Reshaping a minibinder against a nuclear transport factor 2 family protein

The surface covered by this 70-residue helical binder was a stretch of strands and loops on a nuclear transport factor 2 family protein from Actinomycetes, where aromatic and aliphatic side chains lay among charged ones. All structures and binding outcomes here were computed, not measured.

Target sequence: MNTSYAPYEPALLPDAVTRYLQRSGENPDREAVASAFATDAVVEDAGSTYTGVSEIRDWIAGSSAEYTYTTTHIGQQQIGDAEWIVVGHLEGDFPGGTVDLRFHFTLEGDRIRSLVIAP

Starting binder: NPETEEEREYRRLQEGLKNRPFTQLEVAILYQIYRPHGRDPAYVRELAETGKTPRFREKAREFLEVLERQ

Computed backbone of the complex, before any changes:
């Protein structure tokens, strides 16, 4: 993880990606986060798939329910014309205390078409 | 680098969790309890009984079910 990514520079990311990253996490702004997605967007998280605004909104609520944590974005990489990976370092009161997650965004126009979250 | 044995194990676990709405944070937490403690499911089983929330207890039990199938 720490050998392939550029430093986190949100000015270089699409606005939809920064809206997701800045408004999601422990205490999300659910409407702002949902608005970053295309109407028919798809989220894949831990092997489950959420399609469309309604399912994604419910997914946003669920992902913040269990623990108190903070997220520091520590890396980014553009891997295609409309594809980015951002690395989030999560730190909190969950067992283990820290985890790094990769957020793989694909854009359609100025909105997120798909998001895959993986370790 | 090539995929490690740990990365393959993690991927297999995620495949076994398909159709159960885990978050990656939940999977990472449960794997961090399991792997460094000698892959002993007893530590996960304890969380299935003593976890803070009903959801976390349920997710710990579902994780155990997948471990038993591996």
């Amino acid at each position: 993880m720490n050998t392939s990514y550029a430093p986190y520079e949100p000015a270089l990311l699409p606005d939809a990606v920064t809206r997701y990253l800045q408004r999601s996490g422990e205490n999300p702004d659910r409407e702002a986060v949902a608005s970053a997605f295309a109407t028919d967007a798809v989220v894949e998280d831990a092997g489950s798939t959420y399609t469309g605004v309604s399912e994604i909104r419910d997914w946003i609520a669920g992902s913040s329910a269990e623990y108190t944590y903070t997220t520091t974005h520590i890396g980014q990489q553009q891997i295609g014309d409309a594809e980015w990976i951002v690395v989030g370092h999560l730190e909190g009161d969950f067992p283990g205390g820290t985890v790094d997650l990769r957020f793989h965004f694909t854009l359609e126009g100025d909105r997120i078409r798909s998001l895959v979250i993986a370790p | 680098n090539p995929e490690t044995e740990e990365e393959r194990e993690y991927r297999r676990l995620q495949e076994g969790l398909k159709n159960r709405p885990f978050t990656q944070l939940e999977v990472a937490i449960l794997y961090q309890i399991y792997r460094p403690h000698g892959r002993d499911p007893a530590y996960v089983r304890e969380l299935a009984e003593t976890g803070k929330t009903p959801r976390f207890r349920e997710k710990a039990r579902e994780f155990l079910e997948v471990l038993e199938r591996q």

Initially, the binder's second helix made most of the contacts. Its Gln24 hydrogen-bonded to the backbone of target Asp45 and Ile117, while Leu25 and Ile29 lay against a hydrophobic patch formed by target Tyr67, Tyr69, Leu90, Phe94 and Pro95. All mutations below were in the binder.

1. Binding after F22Y, V27T and R55E was predicted to be weaker, with no reliable placement on the target. Loop residue Phe22 and second-helix Val27 had grazed target Ala46, and fourth-helix Arg55 had grazed Glu66. Glutamate at 55 may have repelled that acid, though such faint contacts explained little. The starting design remained the running best.

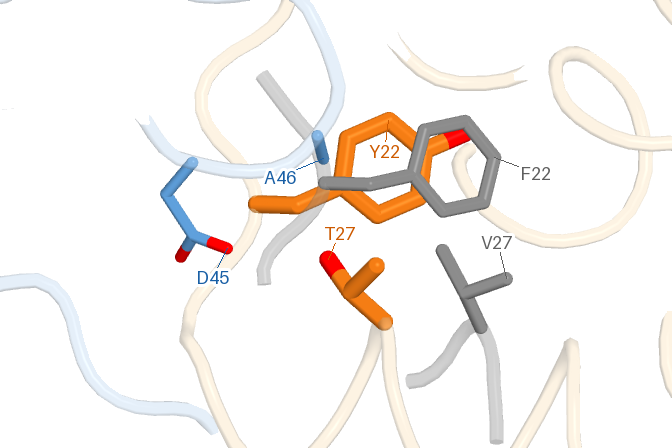
F22Y and V27T near target Asp45 and Ala46, with old side chains gray, new ones orange and target residues blue. These views use one predicted model apiece and draw its polar contacts as dashes; the text goes by what most predictions agree on, which may be fewer bonds.

2. E6R, V27S and I33H improved modelled target engagement and were carried forward. In the first helix, Glu6 had lacked a steady partner, whereas Arg6 lay against target Arg102, despite their like charges, and hydrogen-bonded to the backbone of Pro119. Ser27 made no lasting contact, and His33 gave up the isoleucine's packing on target Pro95. The binder also shifted, bringing its Glu3 onto target Tyr5 and Ile85. Recruiting the first helix plausibly outweighed the second helix's lost contacts.

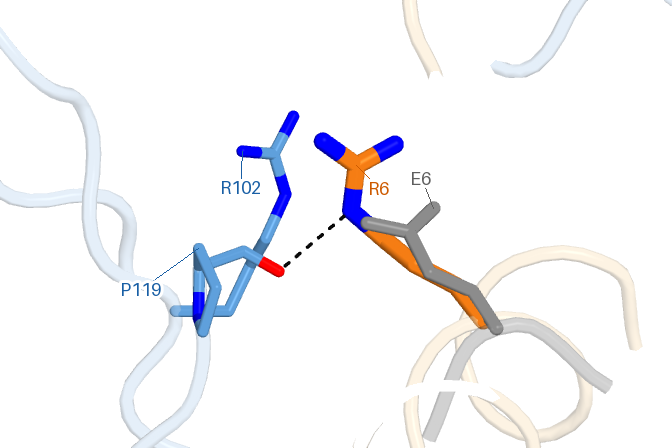
E6R beside target Arg102 and Pro119, with the old binder overlaid on the new pose.

3. E3Q with L25Q probably made a much worse binder, according to the prediction, and was dropped. No dependable pose emerged. Glu3 had formed a salt bridge with target Arg102, which neutral glutamine could not reproduce, and Leu25 had rested on target Tyr67 and Tyr69, a poor setting for a polar amide. Either change could have been responsible.

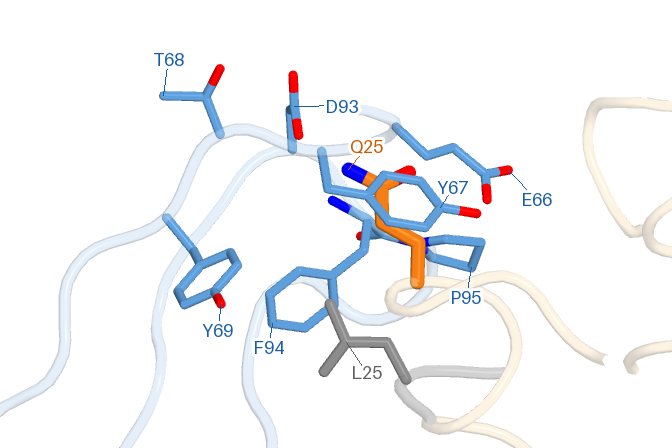
L25Q near target Tyr67, Tyr69 and Phe94, with the variant overlaid on the earlier pose.

4. Adding E7L and L13I was expected to tighten binding, and both were kept. In the first helix, Leu7 traded the glutamate's hydrogen bond to target His104 for packing against that ring, while staying against Val116. A nonpolar side chain may have suited this strand surface better. Position 13 had no steady contact either way, and binder Gln32 gained a hydrogen bond to the backbone of target Thr98.

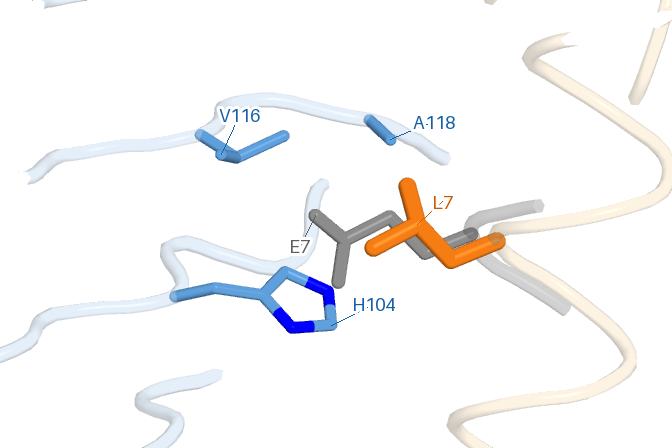
E7L beside target His104, Val116 and Ala118.

5. The predicted outcome for Q14V, P21N, Y31F and F56M, against the running best, was a gain, and all were retained. Their contacts hardly explained it: Val14 still met target Ala46 and Gly47, Phe31 still met Pro119, Met56 still met Pro95, and loop position 21 stayed free. Elsewhere, binder Gln24 settled against target Leu101 and Ile117, and His33 against Pro95. Shedding polar groups at 14 and 31 may have eased their burial.

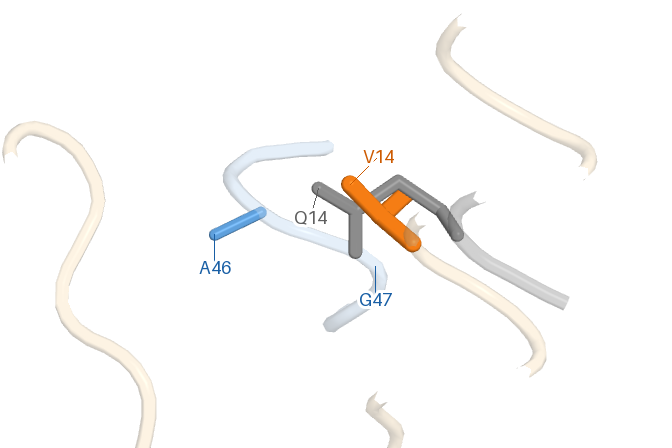
Q14V beside target Ala46 and Gly47.

6. For E3A and R55Y, the computed verdict was far worse, so neither was kept. Alanine only brushed target Ile85, losing Glu3's hydrogen bond and packing with Tyr5 and its salt bridge to Arg102. Tyr55 likewise lost the arginine's salt bridge to target Glu66. Removing charge pairs at separate ends of the site was a likely cause.

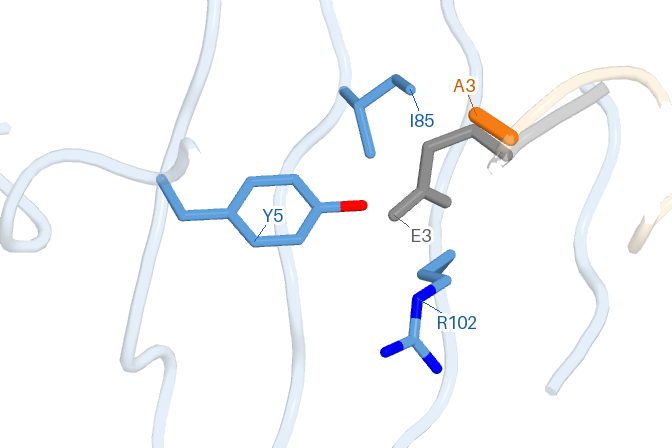
E3A near target Tyr5, Ile85 and Arg102.

7. Binding after Y10N, R11M, L25F and Q32Y was predicted to be much weaker, and the candidate, which could not be placed with confidence, was discarded. In the first helix, asparagine removed a ring that had covered target Ala118 and Pro119, and methionine removed the charge paired with Glu44. In the second, bulkier aromatics replaced Leu25 on the hydrophobic patch and Gln32 against target Val99. The costs could not be separated.

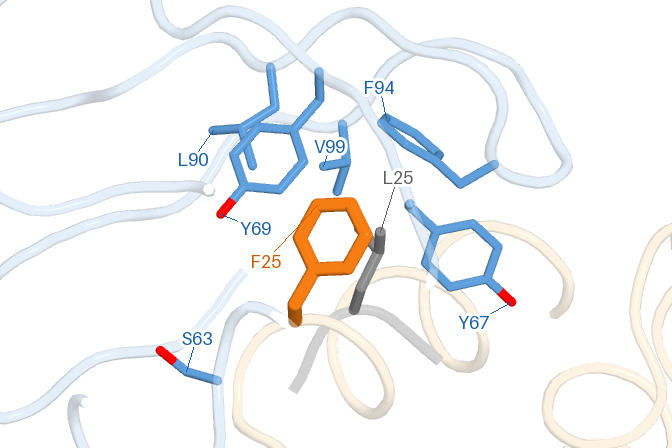
L25F among target Tyr67, Tyr69, Leu90 and Phe94.

8. L25I, F31Y and Q32I sharply reduced modelled engagement and were set aside. Ile25 kept the leucine's partners and added target Leu90, and Tyr31 stayed on Pro119. Ile32 met Pro119 in place of Val99, while binder His33 lost its packing on target Pro95. Beta-branched isoleucines may have seated the second helix less well, but the contacts gave no clear cause.

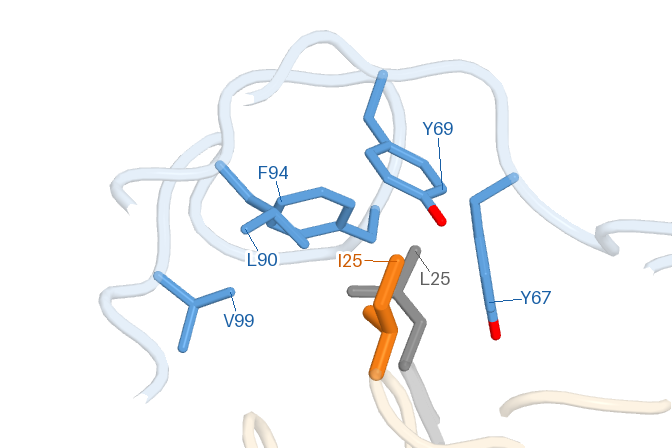
L25I among target Tyr67, Tyr69, Leu90 and Phe94.

9. E3L with R55Q was predicted to give a far poorer binder and was rejected. Leu3 packed against target Ile85 but abandoned Tyr5 and Arg102, and Gln55 no longer held Glu66. Hydrophobic contact apparently could not replace the charge pairs. As in candidate 6, positions 3 and 55 changed together, leaving their shares unknown.

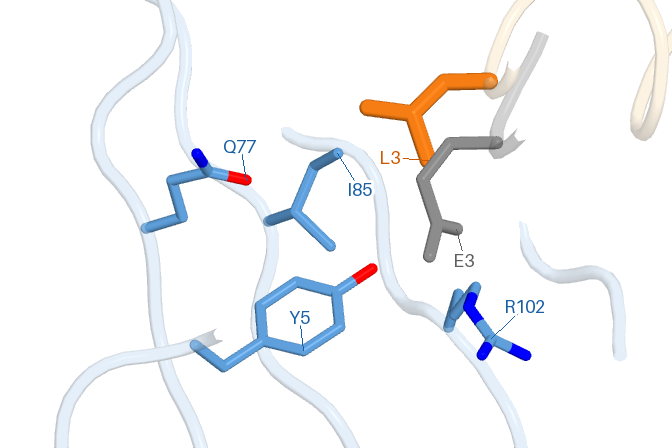
E3L near target Tyr5, Ile85 and Arg102.

10. Introducing N1H, E3F, Y10L and F22L was expected to weaken binding greatly, and the running best stood. The model found no convincing arrangement. Asn1 had been free and Phe22 had only skimmed target Ala46, so the likelier causes were the loss of Glu3's carboxylate beside target Tyr5 and Arg102, and of Tyr10's broad ring over Ala118 and Pro119.

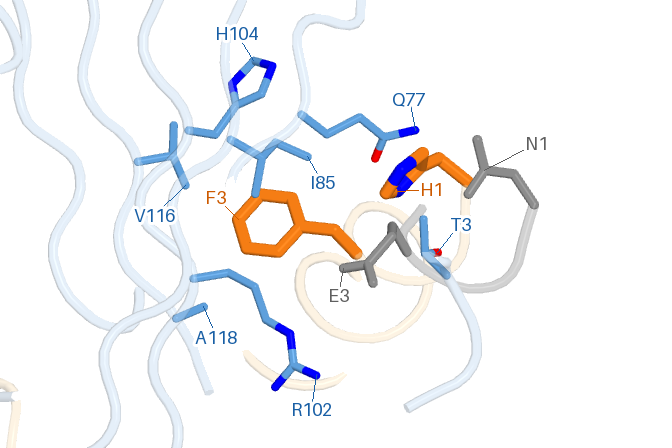
E3F and N1H near target Ile85, Arg102 and His104.

11. The computed outcome for L7K, K18M and F31L was a large loss, with no trustworthy pose, and none was kept. Leu7 had lightly touched target His104, Val116 and Ala118, and loop residue Lys18 had grazed Gly47. Lysine at 7 may have put charge on a mostly nonpolar spot, while leucine at 31 lacked the flat ring that had rested on target Pro119.

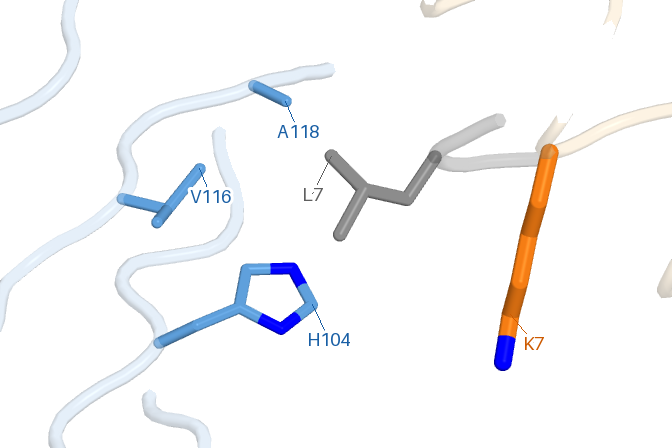
L7K near target His104, Val116 and Ala118, with the variant overlaid on the earlier pose.

12. For R6I, R11K, L25I and M56R, the predicted verdict was much worse, and the running best stayed. Ile6 lost the arginine's packing on target Arg102, Lys11 preserved the salt bridge to Glu44, and Ile25 again reached Leu90. Arg56 left target Pro95 for salt bridges with Glu66 and Asp93. These looked attractive, but exposed charge pairs compete with water and may not have repaid the lost packing.

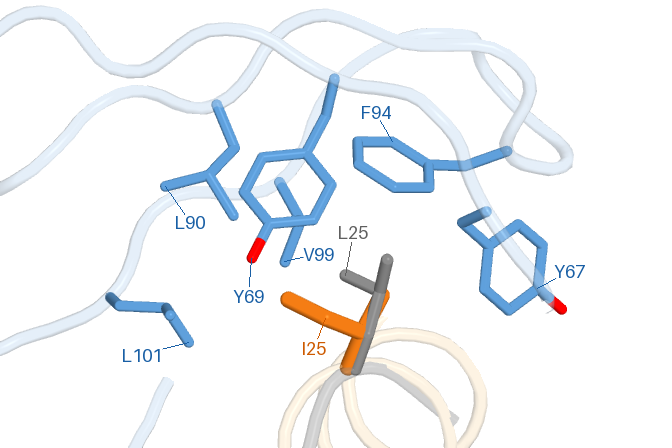
L25I among target Tyr67, Tyr69, Leu90 and Phe94.

13. Binding after L7E and H33I was predicted to be far weaker, so both were dropped. Each restored a starting residue. Glu7 found no steady partner where leucine had skimmed target His104, Val116 and Ala118, and Ile33 only grazed Pro95, on which histidine had packed. The original side chains seemed ill suited to the interface as it now stood.

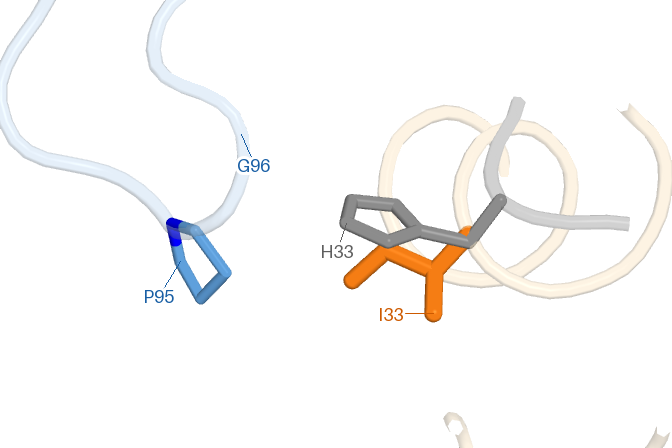
H33I beside target Pro95 and Gly96.

14. T4S, R12E and Q24P improved predicted engagement and entered the running best. First-helix positions 4 and 12 had no steady target contact before or after. Pro24 gave up the glutamine's hydrogen bond to target Asp45 and its reach to Leu101 and Ile117, fitting against Asp45 and Ala46 instead. Proline often suits the start of a helix and may have stiffened this one. Binder Leu7 also regained packing on target Val116, and Gln32 a hydrogen bond to the backbone of Asp100.

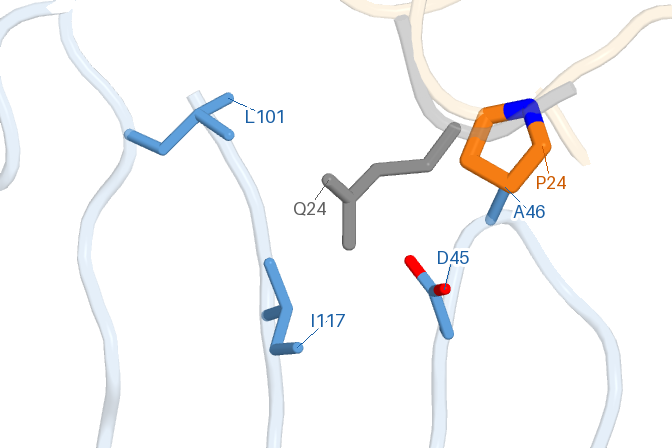
Q24P beside target Asp45, Ala46, Leu101 and Ile117.

15. D40S, A42G and R69A gave a worse binder in the model and were discarded. None of these positions held the target before or after, so contacts did not explain the result. Glycine may have loosened the third helix, and serine may have altered the loop leading into it.

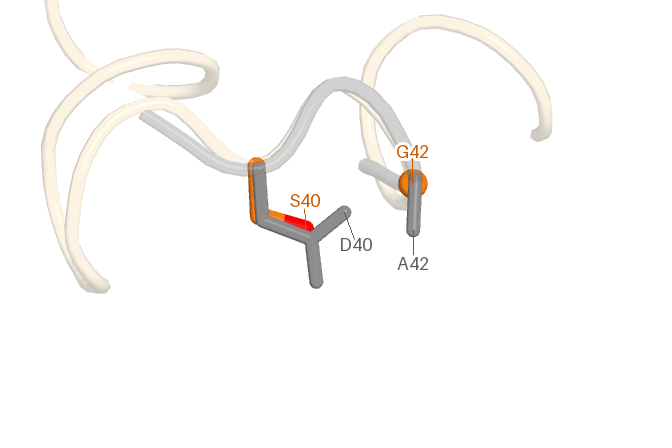
D40S and A42G, with no target residue close enough to be drawn.

16. Adding L25M and M56T was expected to make binding much weaker, and neither was kept. Met25 retained target Tyr67 but exchanged Tyr69 for Leu90 and Phe94. The shorter Thr56 only brushed target Pro95, and binder His33 lost its packing there too. Uncovering that proline, or a poorer fit at 25, could have accounted for the loss.

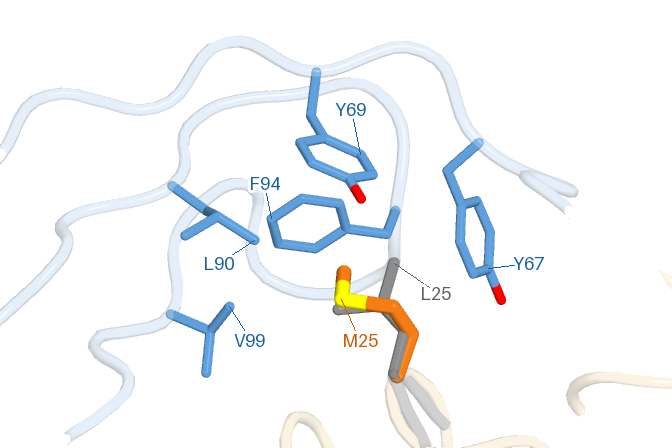
L25M among target Tyr67, Tyr69, Leu90 and Phe94.

The best design overall was candidate 14, which accumulated the mutations of candidates 2, 4 and 5. It had a confidently modelled interface and was predicted to bind far better than the starting design.

Final binder: NPESERLREYREIVEGLKNRNFTPLESAILFQHYRPHGRDPAYVRELAETGKTPRMREKAREFLEVLERQ

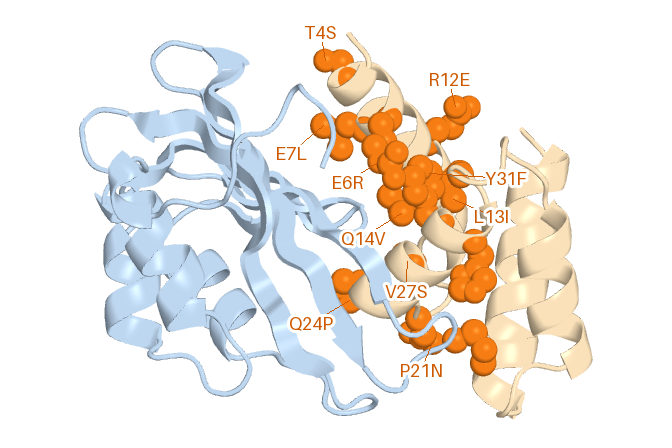
The final complex, with the target pale blue, the binder pale orange and side chains that differ from the start as orange spheres.

The predictions favored a binder that engaged this target with both of its first two helices, although no mutation was tested alone. On the first, they favored an acid at 3 for target Tyr5 and Arg102, arginine at 6 against Arg102, leucine at 7 on Val116, an aromatic ring at 10 over Ala118 and Pro119, a positive charge at 11 for Glu44, and a small nonpolar residue at 14 on Ala46.

On the second helix, they favored proline at 24 beside target Asp45 and Ala46, leucine at 25 on Tyr67 and Tyr69, phenylalanine at 31 on Pro119, and glutamine at 32 for the backbone of Thr98 and Asp100. Binder Ile29, His33, Leu47 and Met56 together covered target Pro95.

The changes to avoid most were replacements of binder Glu3 or Leu25, since every candidate carrying one was predicted to bind far worse, even when it made new contacts. The predictions also argued against charge at 7, losing the ring at 10 or 31, and stripping packing from target Pro95.